The target is a DUF6415 family natural product biosynthesis protein from Streptomyces: MTSTPPEAAATQGPDVPPDGDQRPVDVETIRASIAEAHRLRGLAATDAELLDVTAALRGHIAVLLPDVQAATDELWHGSLEWSRRSGRLSGIRAQCDQKVGAGKLASYVQVNQLQRDCEWLLTDYEARQK

The starting design is an 83-residue minibinder: VSIPELFKPAEFINNKMENTDDTFDFLQEILEELEDDDDDDDDDDDDDFIEEIYDYYRQLYRRRKILKKIYDSLLQLIVDLAN

This is the structural model for those sequences.
């Protein structure tokens, strides 16, 4: 009988494996971007703030989309649920690919649309994580 | 073309109409914010922005009418195929 493994296997401190390699979805960062988008609805946002939150939301959507698409692909392809989700996901892709319109109003509208899409994706992701 | 295959484009168009309706609500919230501003001093910049919002509203309204026609056509085709 070899001895029991060292207590280092029960320790989490400096021996913790890298978190970044195991978890591509950072829910807290996504929620922060959604909250920032809501704050910017106050109409005092700078162009830089609108660009930064737009880029963040697009990045979050790009991370969430493959997971939500894979879950959708597992549904029966004749079902109404599959059709509704597939149509919604196609709409989210089209919105995310849309170029930034000229002017401040277009930027506010785009941020609002991206925030809604990101929140829908996150809600679906979290429902399956329990 | 089968009935399930027609629901996908119908749901895509429906999602675009829902986005349009949410954008109408968002624009209304902006308009209410600008009209309730305590430091309303007849600033011409605000009037130009309000006009931009109304222009956007009109464009969005026209787009929604087109989407509605496409959506209704898709639903009618589904009904025709089911009969």
């Amino acid at each position: 009988m070899t001895s029991t493994p060292p207590e280092a296997a029960a320790t989490q401190g400096p021996d913790v494996p890298p978190d970044g390699d195991q978890r591509p979805v950072d829910v807290e960062t996504i929620r922060a971007s959604i909250a920032e988008a809501h704050r910017l609805r106050g109409l005092a946002a700078t162009d830089a703030e609108l660009l930064d939150v737009t880029a963040a939301l697009r990045g979050h959507i790009a991370v969430l989309l493959p997971d939500v698409q894979a879950a959708t692909d597992e549904l029966w392809h004749g079902s109404l649920e599959w059709s509704r989700r597939s149509g919604r996901l196609s709409g989210i892709r089209a919105q995310c690919d849309q170029k930034v319109g000229a002017g401040k109003l277009a930027s506010y509208v785009q941020v609002n649309q991206l925030q809604r899409d990101c929140e829908w994706l996150l809600t679906d992701y979290e429902a399956r994580q329990k | 073309v089968s009935i399930p295959e027609l629901f996908k484009p119908a749901e895509f168009i429906n999602n675009k109409m829902e986005n349009t309706d949410d954008t109408f609500d968002f624009l209304q919230e902006i308009l209410e914010e600008l009209e309730d501003d305590d430091d309303d001093d007849d600033d011409d910049d605000d009037d130009d922005f309000i006009e931009e919002i109304y222009d956007y509203y009109r464009q969005l309204y026209r787009r929604r009418k087109i989407l509605k026609k496409i959506y209704d056509s898709l639903l009618q085709l589904i009904v025709d195929l089911a009969n």

The target's mostly helical site includes a stretch from Leu80 to Gln95, another from Leu105 to Asp117, and a patch around Arg41 and Leu43. All structures and binding outcomes here are computed, not measured. Swaps are made in the binder, and the residues they touch belong to the target. Each mutant is built from, and compared with, the best design so far.

Problem: Phe7, Ile30 and Tyr56 touch target Leu80, Leu43 and Leu105/Val109, respectively. Is predicted binding stronger or weaker with Phe7→Val + Ile30→His + Tyr56→Met?

Solution: About equal, so the starting design stays. Val7 shifts to Ser83 and Arg84, His30 hydrogen-bonds to Arg41's backbone, and Met56 keeps tyrosine's partners. Gains and losses may cancel.

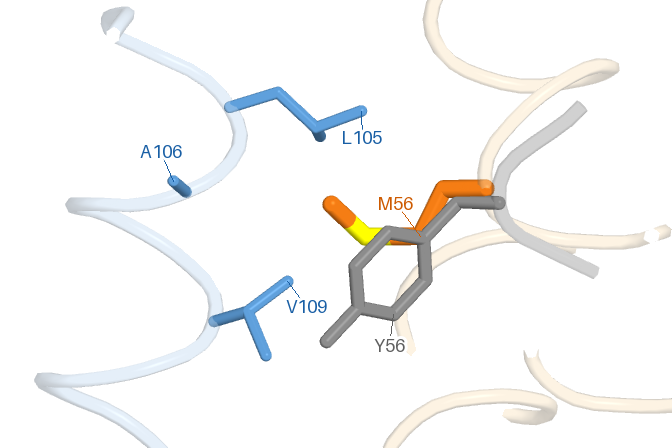
Tyr56→Met (old side chain gray, new orange) beside target Leu105 and Val109 (blue). Throughout, dashed lines are the polar contacts of just the one model drawn; a bond that most other predictions lack is treated as absent in the text.

Problem: Asn15 rests against target Arg88, and Phe49 against Leu105. Does Asn15→Gln + Phe49→Ile improve modelled binding, or is it a liability?

Solution: It's a liability. Gln15 still meets Arg88, but Ile49 leaves Leu105 and only grazes Leu43. Lost hydrophobic packing is a plausible cause.

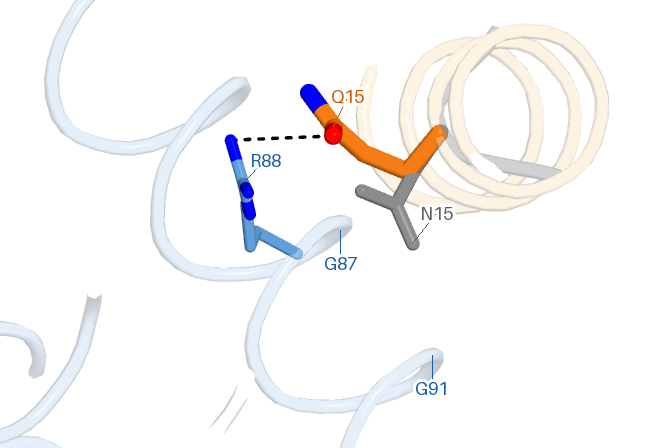
Asn15→Gln beside target Gly87, Arg88 and Gly91.

Problem: Glu11 pairs with target Arg84, Phe12 covers Ser90 and Gly91, Phe26 contacts Arg41, Tyr108, Val109 and Asn112, and Leu34 meets Leu43. True or false: Glu11→Pro + Phe12→Tyr + Phe26→Val + Leu34→Tyr would favor predicted binding.

Solution: False; it would strongly disfavor it. No reliable pose emerges. Proline, lacking a backbone NH, may disrupt the first helix, though no swap is tested alone.

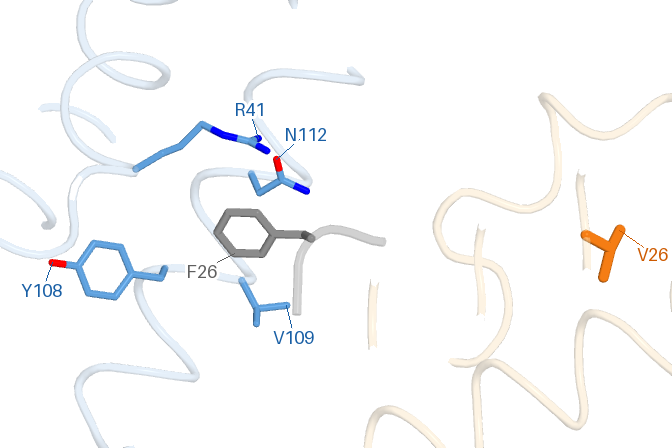
Phe26→Val, laid onto the earlier design's pose, beside target Arg41, Tyr108, Val109 and Asn112.

Problem: Asn19 brushes target Arg116, Glu29 pairs with Arg41, and Glu52 touches Leu105. Is computed binding tighter or looser after Asn19→Asp + Glu29→Leu + Glu52→Leu?

Solution: Looser. Leu52 keeps Leu105, while Leu29 has no stable partner. Asp19 forms a salt bridge with Arg116 but sits near negative Asp117, whose repulsion may offset the gain.

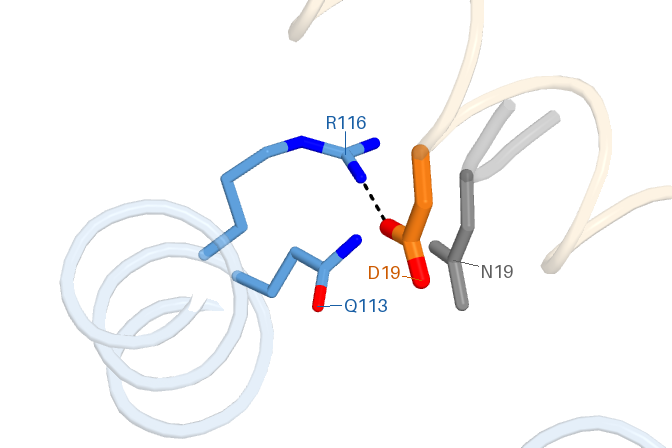
Asn19→Asp beside target Gln113 and Arg116.

Problem: Phe12 covers target Ser90 and Gly91, Asp22 pairs with Arg116, and Glu52 touches Leu105. Which word fits predicted binding for Phe12→Asp + Asp22→Ala + Glu52→Gln: stronger or weaker?

Solution: Stronger, and this becomes the best design so far. Ala22 still touches Arg116, but Asp12 only skims Gly87 and Gln52 hardly reaches Leu105. These thinner contacts don't explain the gain. Alanine's preference for helices, or removing a charge beside Leu105, may help.

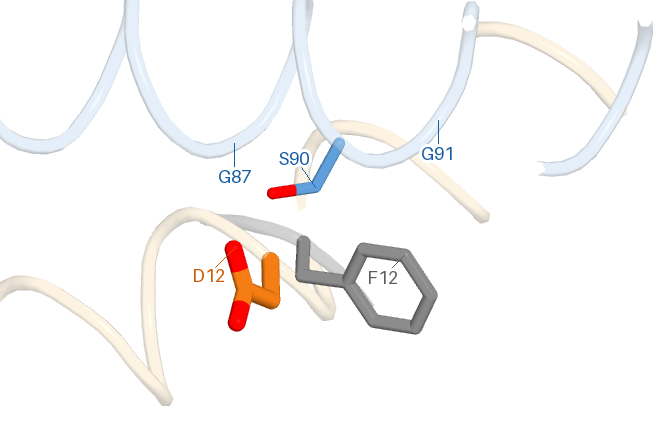
Phe12→Asp beside target Gly87, Ser90 and Gly91.

Problem: Asn15 touches target Gly87 and Arg88, Asn19 now hydrogen-bonds to Arg116, and Ile30 meets Leu43. Is Asn15→Trp + Asn19→Thr + Ile30→Leu a predicted improvement or a liability?

Solution: A liability. Trp15 lies against Arg88 and Gly91, Leu30 keeps Leu43, and Thr19 only brushes Gln113. Tryptophan may be too bulky here, or threonine a poor fit for the helix.

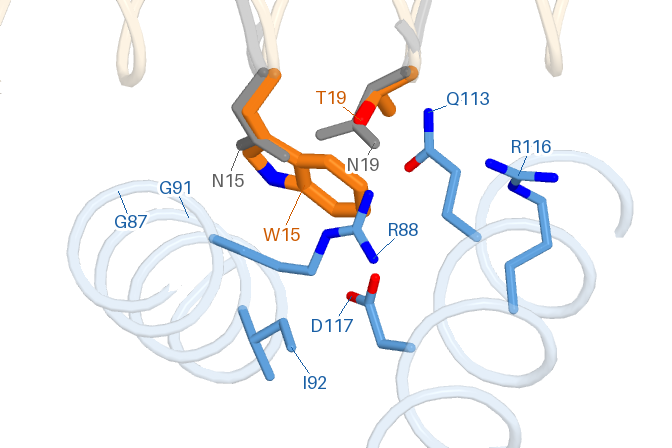
Asn15→Trp + Asn19→Thr near target Arg88, Gly91, Gln113 and Arg116.

Problem: Ile30 rests on target Leu43, and Gln52 grazes Leu105. True or false: Ile30→His + Gln52→Glu would favor modelled binding.

Solution: False; it would disfavor it heavily. Yet His30 bonds to Arg41's backbone and touches Leu43 and Tyr108, while Glu52 packs against Leu105. Since His30 appeared in a neutral mutant, the charge returning beside a hydrophobic residue is the likelier, though unproven, cause.

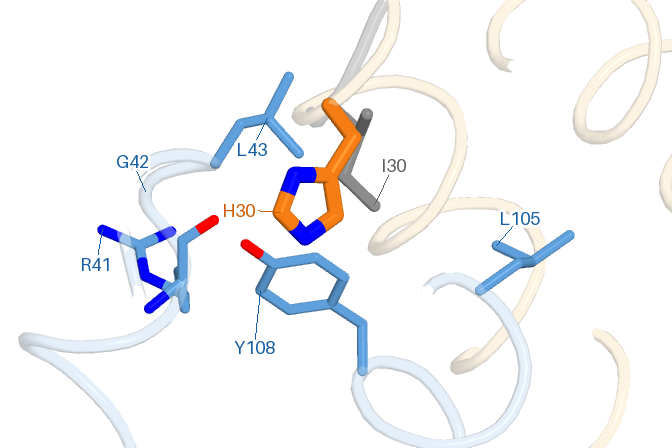
Ile30→His beside target Arg41, Leu43 and Tyr108.

Problem: Ala22 touches target Arg116, and Thr23 skims Val109 and Gln113. Tighter or looser predicted binding after Ala22→Asp + Thr23→Ser?

Solution: Much looser. Asp22 restores the Arg116 salt bridge, and Ser23 keeps the same faint contacts. Aspartate's poor helix propensity and the cost of shedding its water may outweigh the pairing, though losing threonine's methyl could also matter.

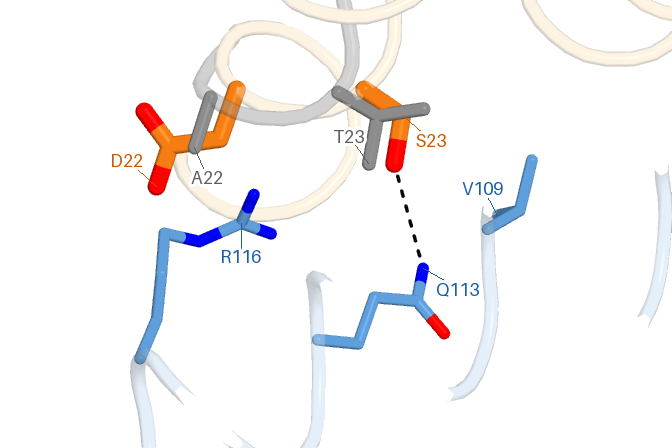
Ala22→Asp + Thr23→Ser beside target Val109, Gln113 and Arg116.

Problem: Glu11 and Glu29 pair with target Arg84 and Arg41, Phe49 touches Leu43 and Leu105, and Tyr56 meets Val109. Is computed binding stronger or weaker with Glu11→Met + Glu29→Leu + Phe49→Trp + Tyr56→Pro?

Solution: Far weaker, with no trustworthy pose to inspect. Proline in the second helix is a suspect, as is losing two salt-bridging glutamates together.

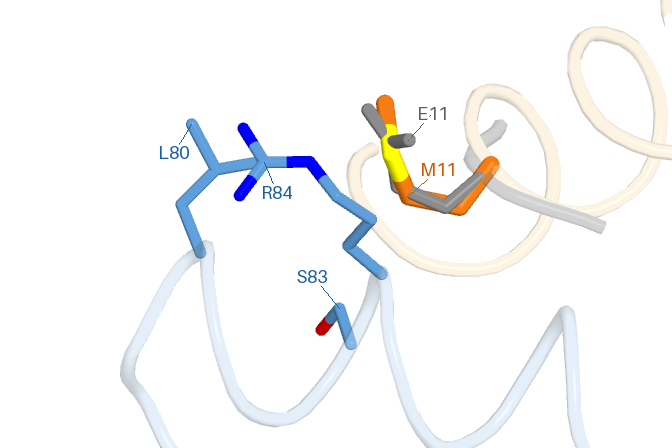
Glu11→Met beside target Leu80, Ser83 and Arg84.

Problem: Lys8 touches target Trp82, Ser83 and Ser86, Asp12 skims Gly87, Asn15 meets Gly87 and Arg88, and Tyr56 meets Val109. Does Lys8→Phe + Asp12→Tyr + Asn15→Tyr + Tyr56→Met improve predicted binding, or is it a liability?

Solution: It improves it, and all four swaps carry forward. Phe8 and Tyr12 cover Gly87 and Ser90, and Met56 adds Leu105. Tyr15 lies over Arg88, Gly91 and Ile92, hydrogen-bonding to Gln95 and Asp117. Glycines leave the target helix exposed, probably making room for large side chains, but the credit is shared.

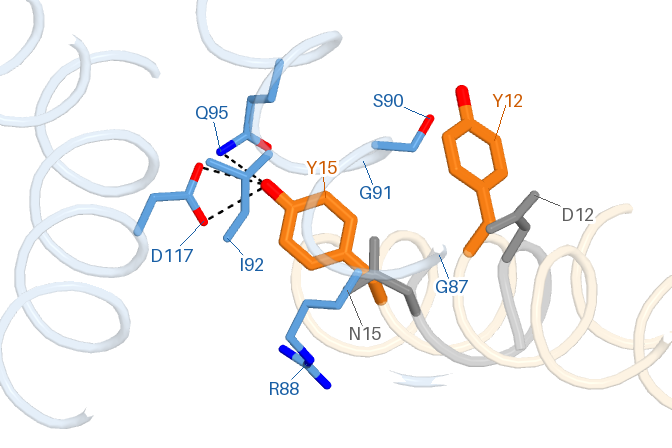
Asn15→Tyr + Asp12→Tyr beside target Gly87, Arg88, Gly91, Gln95 and Asp117.

Problem: Pro4 touches target Leu80 and Ser83, Phe26 sits among Arg41, Tyr108, Val109 and Asn112, Glu29 pairs with Arg41, and Leu34 brushes Leu43. True or false: Pro4→Gln + Phe26→Ser + Glu29→Leu + Leu34→Phe would favor computed binding.

Solution: False; it would be about unchanged. Gln4 adds hydrogen bonds to Ser83 and the His77 and Ser79 backbone, Ser26 bonds to Asn112, and Phe34 packs against Leu43. These may compensate for the lost ring at 26 and salt bridge at 29.

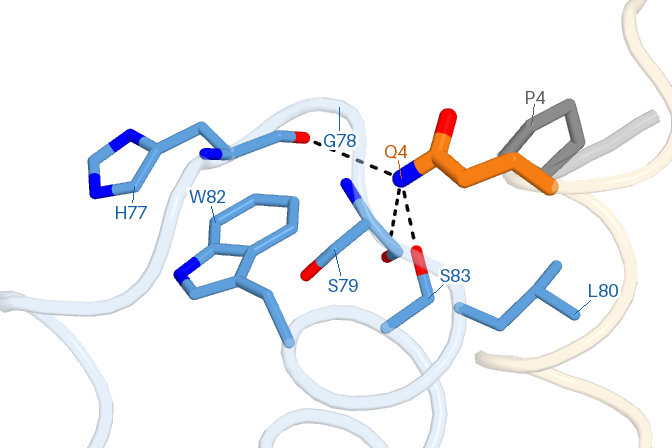
Pro4→Gln beside target His77, Ser79, Leu80 and Ser83.

Problem: Ile3 and Glu5 graze target Leu80 and Ser83, Ala22 touches Arg116, and Phe49 meets Leu105. Is modelled binding tighter or looser after Ile3→Met + Glu5→His + Ala22→Val + Phe49→Tyr?

Solution: Looser. Met3 and His5 find no lasting partners, while Val22 and Tyr49 keep theirs. Branched valine may suit the helix less than alanine, and tyrosine's hydroxyl may be unwelcome near Leu105.

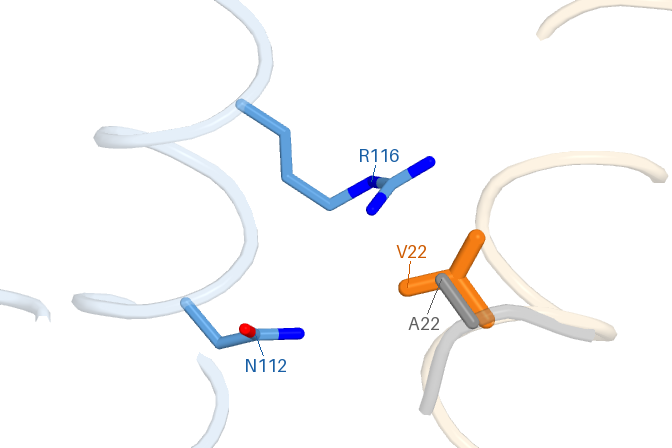
Ala22→Val beside target Asn112 and Arg116.

Problem: Phe8 spans target Ser83, Ser86, Gly87 and Ser90, and Glu18 pairs with Arg88. Stronger or weaker predicted binding for Phe8→Leu + Glu18→Arg?

Solution: Neither; about equal. Leu8 settles on Trp82, Ser83 and Ser86. Arg18 puts positive charge near Arg88, which also loses its salt bridge to binder Glu11, so those pairings seem dispensable.

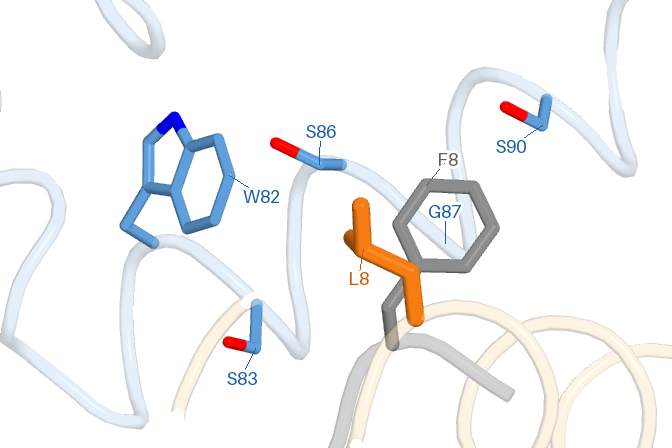
Phe8→Leu beside target Trp82, Ser83 and Ser86.

Problem: Tyr12 covers target Gly87, Ser90 and Gly91, Asn19 now bonds to Gln95, and Glu29 pairs with Arg41. Is Tyr12→Gln + Asn19→Arg + Glu29→Leu a computed improvement or a liability?

Solution: Neither; it's neutral. Gln12 hydrogen-bonds to Ser90, Arg19 keeps the Gln95 bond and reaches Gln113, and Leu29 only brushes Arg41. Polar contact can apparently stand in for the ring at 12.

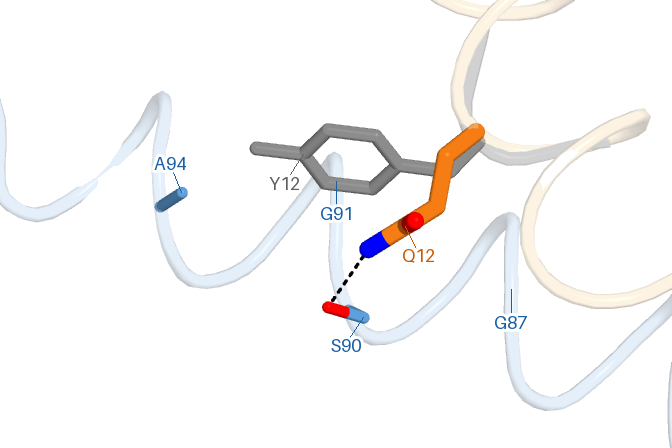
Tyr12→Gln beside target Gly87, Ser90 and Gly91.

Problem: Pro4 touches target Leu80 and Ser83, and Tyr15 covers Arg88, Gly91 and Ile92 while bonding to Gln95 and Asp117. True or false: Pro4→Ala + Tyr15→Leu would favor predicted binding.

Solution: False; it would be essentially unaffected. Ala4 keeps proline's contacts, and Leu15 fills much the same space without tyrosine's hydrogen bonds. Well-fitted packing probably matters more here than the hydroxyl.

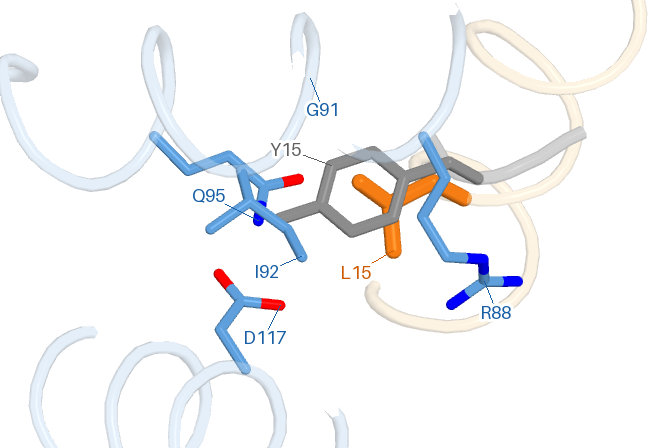
Tyr15→Leu beside target Arg88, Gly91, Ile92 and Gln95.

Problem: Glu5 and Leu34 skim target Ser83 and Leu43, and Asn19 bonds to Gln95. Tighter or looser modelled binding after Glu5→Lys + Asn19→Met + Leu34→Met?

Solution: Neither, really. Lys5 and Met34 remain peripheral, and Met19 trades the hydrogen bond for packing against Gln113 and Arg116, perhaps an even exchange.

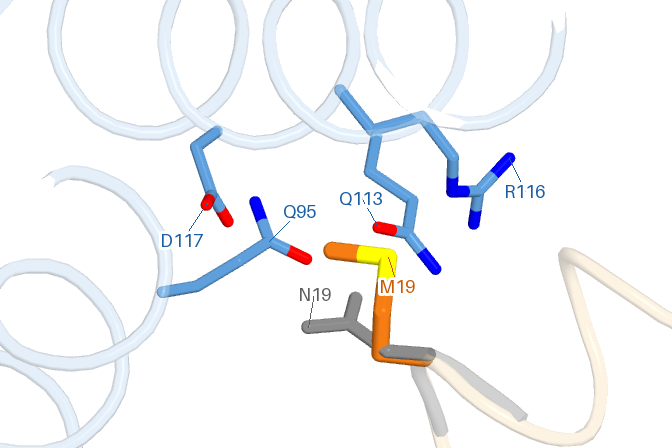
Asn19→Met beside target Gln95, Gln113 and Arg116.

Problem: Phe26 contacts target Arg41, Tyr108, Val109 and Asn112, and Ile30 touches Leu43. Is predicted binding stronger or weaker with Phe26→Leu + Ile30→His?

Solution: Stronger, and both swaps are kept. Leu26 gives up only Asn112, while His30 bonds to Arg41's backbone and packs against Leu43 and Tyr108. Binder Leu27 now reaches Leu105, and binder Glu33 bonds to Leu43's backbone. Earlier His30 mutants brought no gain, so the smaller leucine may be what lets this region settle closer.

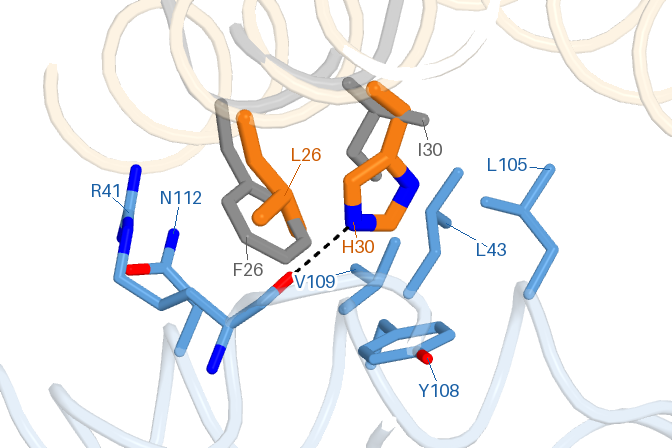
Phe26→Leu + Ile30→His beside target Arg41, Leu43, Tyr108 and Val109.

That mutant is the best overall, with a confidently modelled interface and far stronger predicted binding than the start: VSIPELFFPAEYINYKMENTDATFDLLQEHLEELEDDDDDDDDDDDDDFIEQIYDMYRQLYRRRKILKKIYDSLLQLIVDLAN

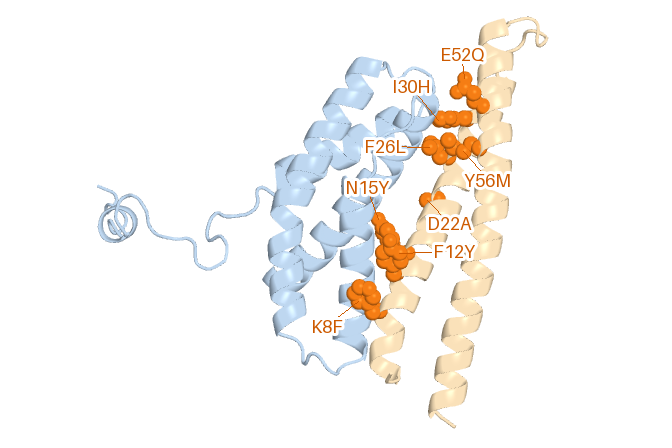
The final complex, target pale blue and binder pale orange, with side chains that differ from the start as orange spheres.

The predictions favor a long binder helix laying Phe8, Tyr12 and Tyr15 along the target's serine- and glycine-rich face, with leucine tolerated at 8 or 15 and glutamine at 12. Binder Glu11 sits against target Arg84 and Arg88, and small Ala22 against Arg116. Binder Leu26 paired with the hydrogen-bonding His30 suits target Arg41, Leu43 and Tyr108. From the second helix, hydrophobic Phe49, Ile53 and Met56 cover target Leu105, with neutral Gln52 nearby.

The predictions argue against proline within either helix, acids at binder positions 19, 22 or 52, and replacing Phe49, although each was tested only alongside other swaps. On this arginine-rich surface, they favor well-fitted packing over extra salt bridges.